# Antibody Fv variants against TusA

The target is the sulfurtransferase TusA from Pseudomonadota.

Target sequence: MTTSILDISINHHLDTQGLICPEPVMMLHRTVRKADGGDIIEILATDPATTRDIPNFCRHLGHTLVHQETLNDAPTYRYLVKKKSA

Starting Fv, numbered sequentially along each chain: VH: QVQLVESGGGVVRPGRSLRLSCAASGFTVSDYIMNWVRQAPGKGLEWVAYIKEKTGKQYYRDSVKGRFTISRDDSKNTLYLQMNSLRTEDTAVYYCARLGIKLDRKKTKLDVNNVWGLGTTVTVSS VL: DIVMTQSPLSLSVTPGEPASISCRSSQSVLDKSGLSALDWYLQKPGHSPQLLIYLGSTRISGVPDRFSGSGSGTEYTLKISRVEAEDVGVYYCMQIVQVPLTFGQGTKLEIK

All structures and binding outcomes here are computed predictions, not measurements.

## Heavy Ile33 to Leu, light Leu101 to Ile

These mutations leave predicted binding essentially unchanged from the start, which remains the running best. Heavy Leu33 in CDR-H1 still rests against target Ile5, while light Ile101 in CDR-L3 now only grazes it. Both swaps preserve size and hydrophobicity.

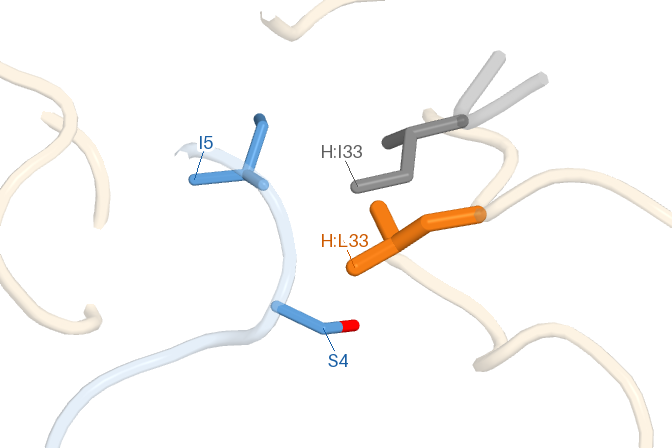
Heavy Ile33 (gray) to Leu (orange), with target Ser4 and Ile5 (blue). Only one of the repeated predictions is pictured each time, with dashes for its possible hydrogen bonds; the text counts only contacts that most of the models share.

## Heavy Tyr50 to Phe, heavy Gly100 to Leu

Predicted binding is about the same. Phe50 in CDR-H2 meets target Ile5 without the hydroxyl, and Leu100 in CDR-H3 reaches Ile5 more fully than glycine, to no evident benefit.

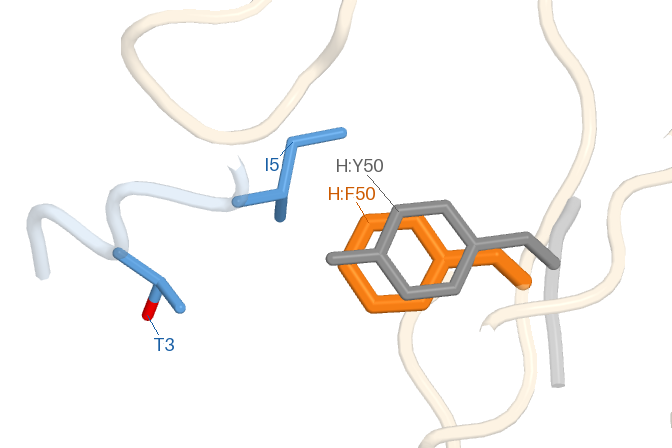
Heavy Tyr50 to Phe, with target Thr3 and Ile5.

## Heavy Arg105 to Leu, light Leu55 to Gln

This pair greatly reduces predicted binding. Originally, Arg105 in CDR-H3 lies against target Gly38, and Leu55 in CDR-L2 against target Leu6, Ile8 and His67. The variant cannot be placed reliably, so its contacts are unknown. Polar glutamine may suit that largely hydrophobic patch poorly, but either mutation could be responsible.

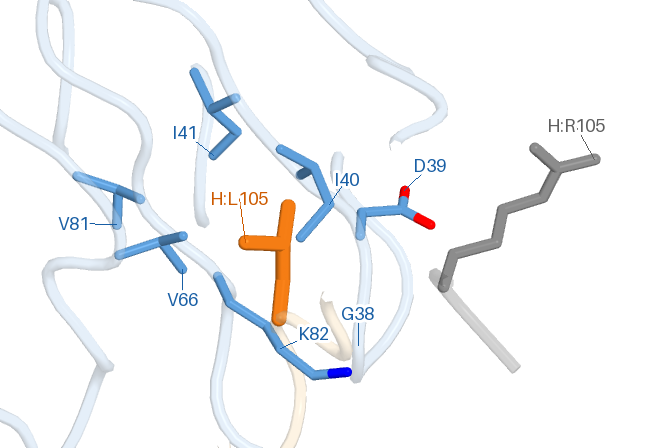
Heavy Arg105 to Leu, laid onto the earlier pose, with target Gly38, Asp39 and Lys82.

## Heavy Leu99 to Phe

Predicted binding holds level. The larger CDR-H3 side chain turns a marginal contact with target Ile5 into a full one, but light Leu35 leaves target Arg78 and light Tyr54 loses its hydrogen bond to target Val66.

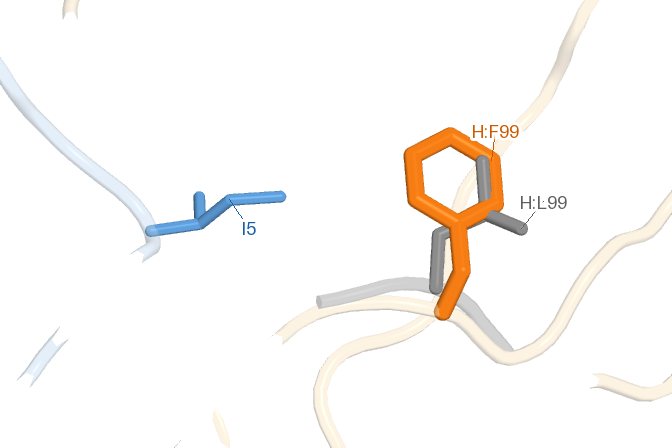
Heavy Leu99 to Phe, with target Ile5.

## Light Gly34 to Thr

This CDR-L1 mutation makes no appreciable difference to predicted binding. Threonine keeps the backbone hydrogen bond to target Arg78 and adds one from its side chain. Elsewhere, heavy Glu53 nears the like-charged target Asp7, possibly offsetting the gain.

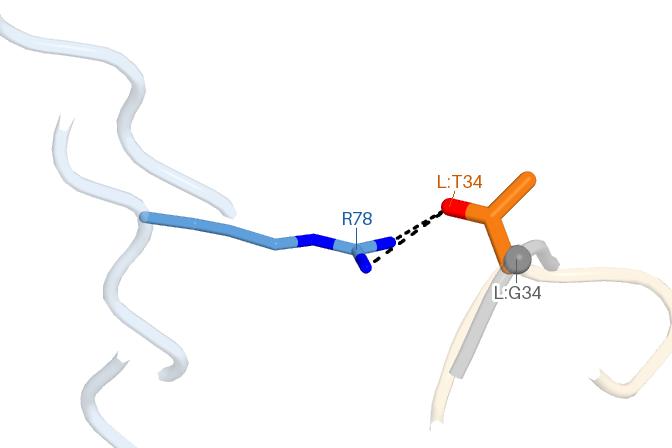
Light Gly34 to Thr, with target Arg78.

## Heavy Asn35 to Leu, heavy Leu110 to Trp

The design matches the running best in predicted binding. Position 35 in CDR-H1 gives up a faint contact with target Ile5, and Trp110 in CDR-H3 covers target Val66 as leucine does.

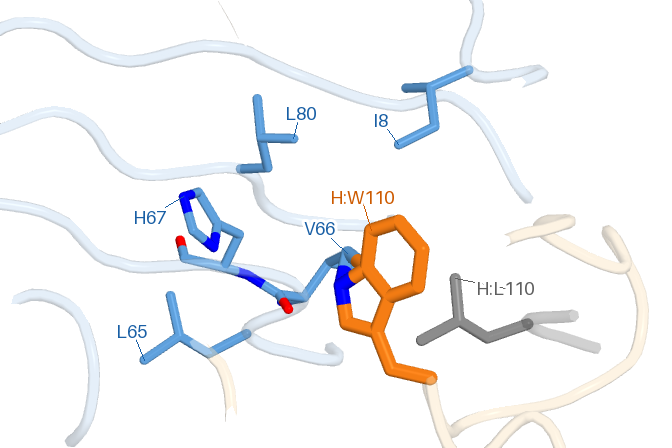
Heavy Leu110 to Trp, the old binder laid onto the new pose, with target Ile8, Val66 and His67.

## Heavy Arg105 to Lys

Predicted binding is effectively unchanged. Lysine trades contact with target Gly38 for a salt bridge to Asp39 and a backbone hydrogen bond to Lys82. Losses elsewhere, including heavy Leu103 against target Ile8, may cancel these gains.

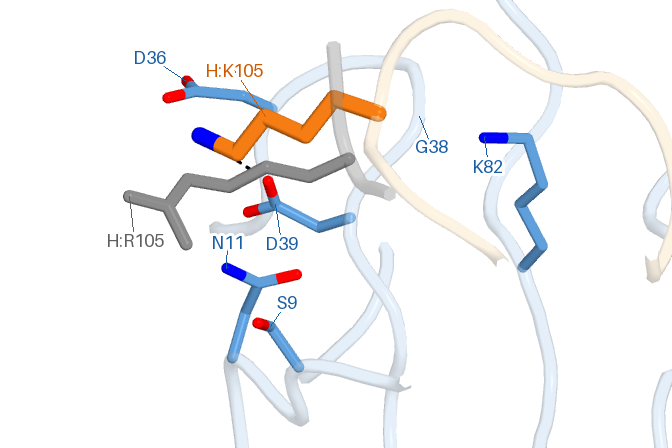
Heavy Arg105 to Lys, with target Gly38, Asp39 and Lys82.

## Heavy Asp104 to Glu, heavy Lys107 to Trp

With these CDR-H3 mutations, predicted binding stays comparable, and the start is still the running best. Both positions lose backbone hydrogen bonds to target Lys82, and Glu104 approaches the negative charge of target Asp7. The contacts do not explain this tolerance.

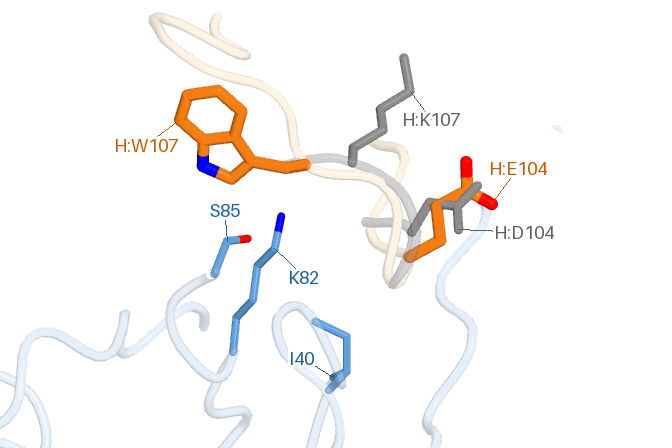
Heavy Asp104 to Glu and Lys107 to Trp, with target Ile40, Lys82 and Ser85.

## Light Gly34 to Arg, light Leu35 to Phe

Predicted binding is greatly improved, and this design becomes the running best. In CDR-L1, Phe35 retains leucine's contacts with target Ile8, Arg78 and Leu80 and extends to Ile10 and Glu69. Arg34 simply keeps the backbone hydrogen bond to Arg78.

The broad ring plausibly fills the space between the target's N-terminal segment and its strands, although the mutations are not separated here. Heavy Leu110 also gains target Ile8 and His67, while light Tyr54 and Thr58 lose hydrogen bonds.

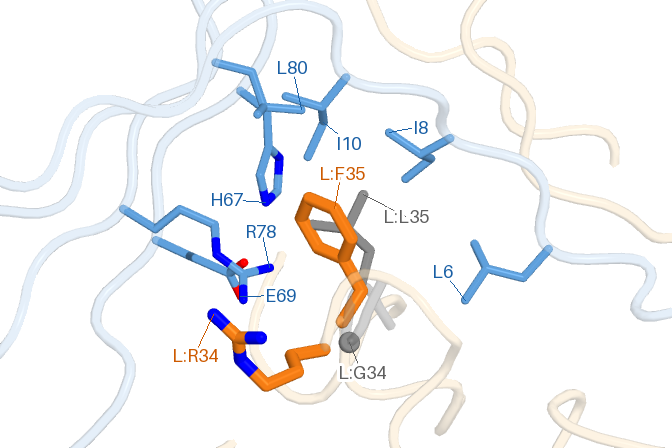
Light Gly34 to Arg and Leu35 to Phe, with target Ile8, Ile10, Glu69, Arg78 and Leu80.

## Heavy Lys107 to Thr, light Phe35 to Leu

Predicted binding is reduced, so neither mutation is kept. Thr107 preserves the backbone hydrogen bond to target Lys82, whereas Leu35 falls short of target Ile10 and Glu69. The missing ring is the likelier cause, though CDR-H3 contacts also shift.

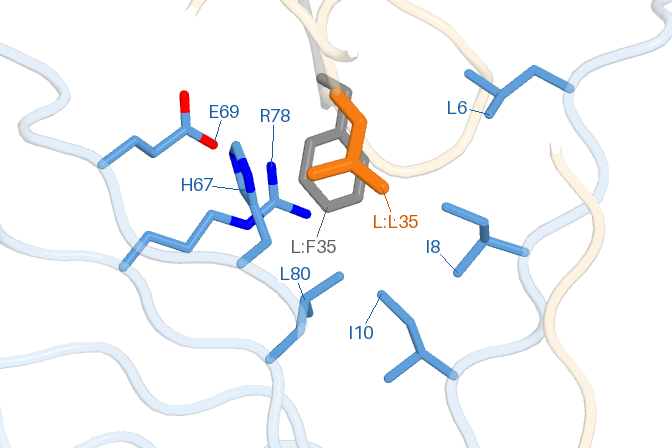
Light Phe35 to Leu, with target Ile8, Ile10, Glu69, Arg78 and Leu80.

## Heavy Thr108 to Ala

This CDR-H3 mutation improves predicted binding and joins the running best. Alanine stays against target Thr64 and also meets Lys82. The smaller side chain may let the loop settle closer to the strands. New hydrogen bonds also link heavy Arg105 and light Val97 to the target backbone at Ser9 and Thr3, respectively.

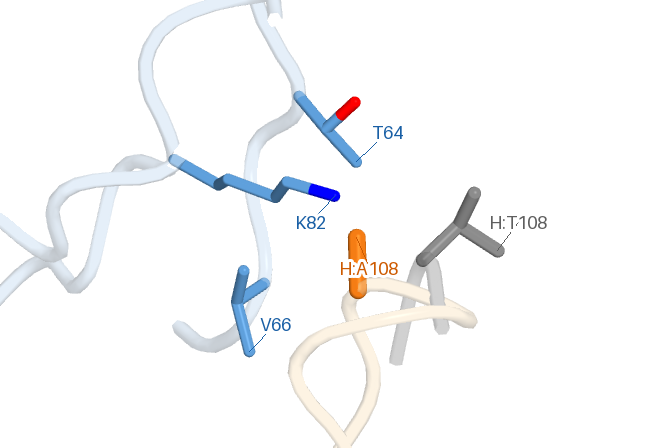
Heavy Thr108 to Ala, with target Thr64, Val66 and Lys82.

## Light Thr58 to Val, light Val97 to Leu

Predicted binding scarcely moves, and the running best stands. Val58 in CDR-L2 contacts target His67 as the similarly shaped threonine does. Leu97 in CDR-L3 loses the backbone hydrogen bond to target Thr3, which appears dispensable.

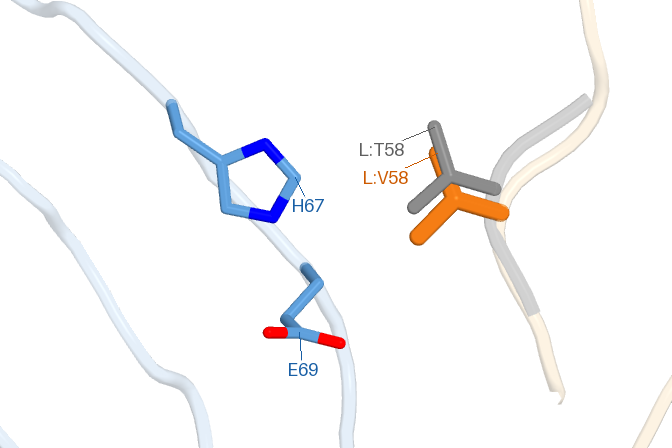
Light Thr58 to Val, with target His67 and Glu69.

## Light Leu101 to Trp

Tryptophan reduces predicted binding and is not carried forward. It keeps target Ile5 and adds Thr3, but heavy Tyr50 loses both, and heavy Tyr59 loses target Met1. The bulky ring probably crowds its heavy-chain neighbors away from the target.

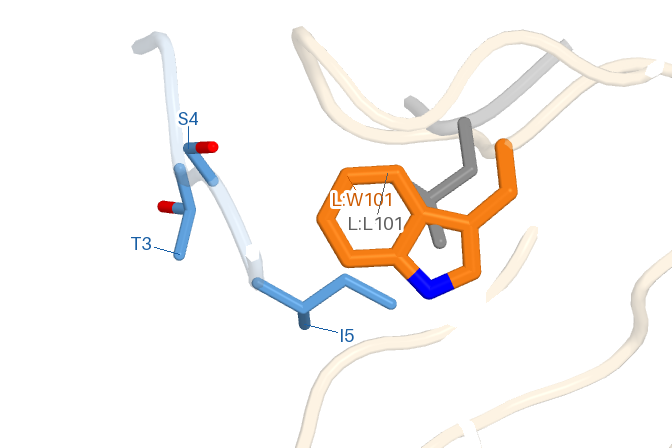
Light Leu101 to Trp, with target Thr3, Ser4 and Ile5.

## Light Gln98 to Ile

No real change in predicted binding follows, so Gln98 stays in CDR-L3. Where glutamine only skims the target's N-terminus, isoleucine rests on Met1. Heavy Tyr59 loses Met1, suggesting an even exchange.

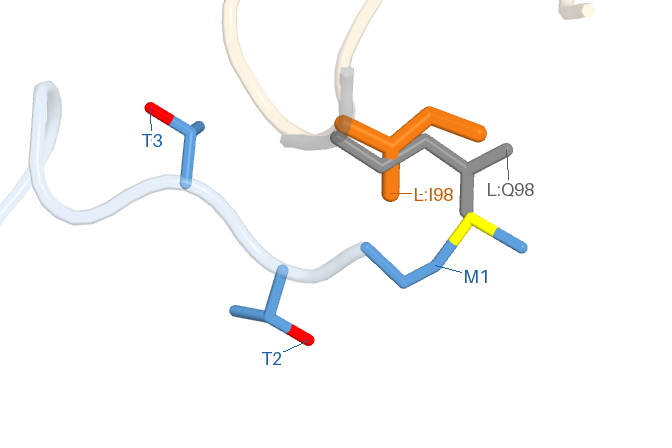
Light Gln98 to Ile, with target Met1, Thr2 and Thr3.

## Light Phe35 to Thr, light Gln98 to Ser

Predicted binding is sharply reduced, and both mutations are dropped. Thr35 keeps target Ile8 and hydrogen-bonds to Arg78, but gives up Ile10, Glu69 and Leu80. Ser98 remains as peripheral as glutamine, so lost packing at position 35 is the more plausible explanation.

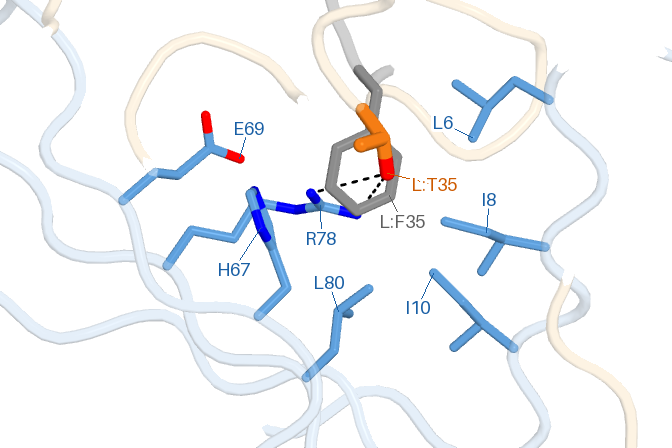
Light Phe35 to Thr, with target Ile8, Ile10, Glu69, Arg78 and Leu80.

## Heavy Lys52 to Arg, light Ser33 to Asn

Together these improve predicted binding, giving a new running best. In CDR-H2, lysine's hydrogen bond to target Ser4 gives way to one from arginine to that residue's backbone. In CDR-L1, the longer Asn33 keeps the bond to the target Ile8 backbone and also touches Ile10. Heavy Tyr50 now bonds to the target Thr3 backbone. Either mutation, or both, may supply the gain.

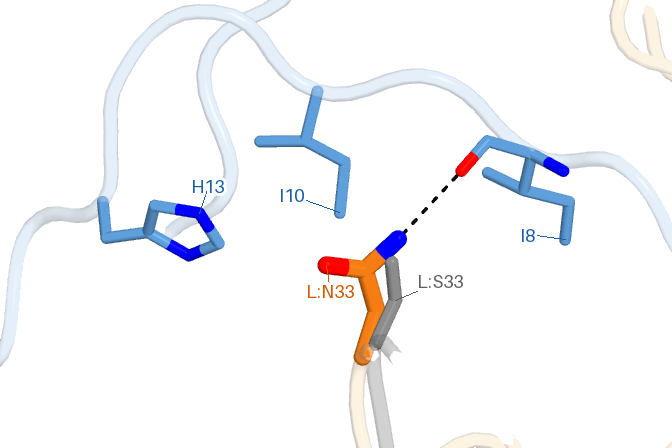
Light Ser33 to Asn, with target Ile8, Ile10 and His13.

## Light Arg34 to Lys, light Ser57 to Gly

The pair leaves predicted binding much as it is and is not kept. Lys34 maintains the backbone hydrogen bond to target Arg78, as does every residue tried there. Gly57 in CDR-L2 sheds only glancing contacts with target Glu69 and Thr70.

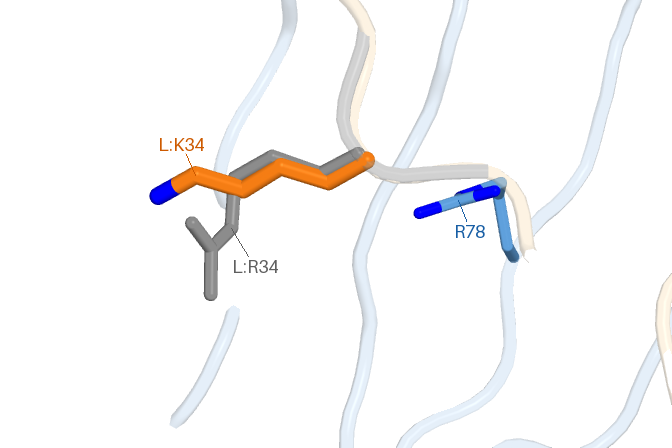
Light Arg34 to Lys, with target Arg78.

## The overall best design and what the predictions favor

The best design combines heavy Lys52 to Arg and Thr108 to Ala with light Ser33 to Asn, Gly34 to Arg and Leu35 to Phe. Its predicted binding is greatly improved over the start, and its interface is modelled with confidence.

Final sequence: VH: QVQLVESGGGVVRPGRSLRLSCAASGFTVSDYIMNWVRQAPGKGLEWVAYIREKTGKQYYRDSVKGRFTISRDDSKNTLYLQMNSLRTEDTAVYYCARLGIKLDRKKAKLDVNNVWGLGTTVTVSS VL: DIVMTQSPLSLSVTPGEPASISCRSSQSVLDKNRFSALDWYLQKPGHSPQLLIYLGSTRISGVPDRFSGSGSGTEYTLKISRVEAEDVGVYYCMQIVQVPLTFGQGTKLEIK

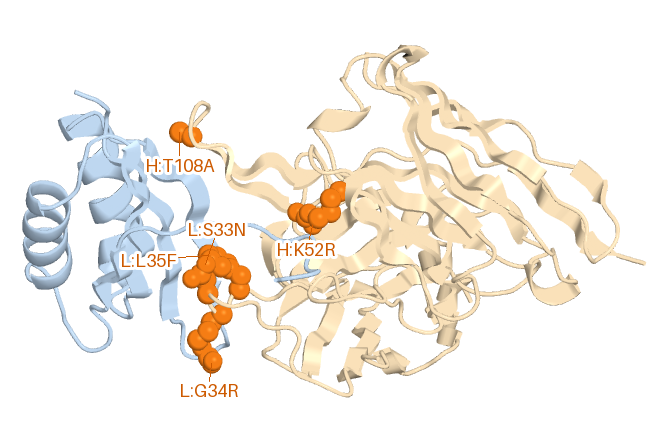
The final complex, with the target pale blue, the binder pale orange and side chains that differ from the start as orange spheres.

The predictions favor a binder that holds the target's N-terminal segment through backbone pairing and hydrophobic cover. Heavy Ile101 and Leu103 supply the pairing at target Ile5 and Asp7. Heavy Ile33 and Tyr50 and light Ile96 and Leu101 surround Ile5, while light Leu55 covers target Leu6 and Ile8.

The clearest preference is for phenylalanine at light 35, spanning target Ile8, Ile10 and the adjacent strands, although it is inferred from paired mutations. Small alanine is favored over threonine at heavy 108. Heavy Arg52 and light Asn33, polar side chains that reach the target backbone, are favored as a pair.

The predictions argue against shrinking light 35, putting tryptophan at light 101, or combining light Gln55 with heavy Leu105. Extra hydrophobic bulk around target Ile5 brings no predicted benefit, and a new hydrogen bond or salt bridge should be weighed against the contacts lost with it.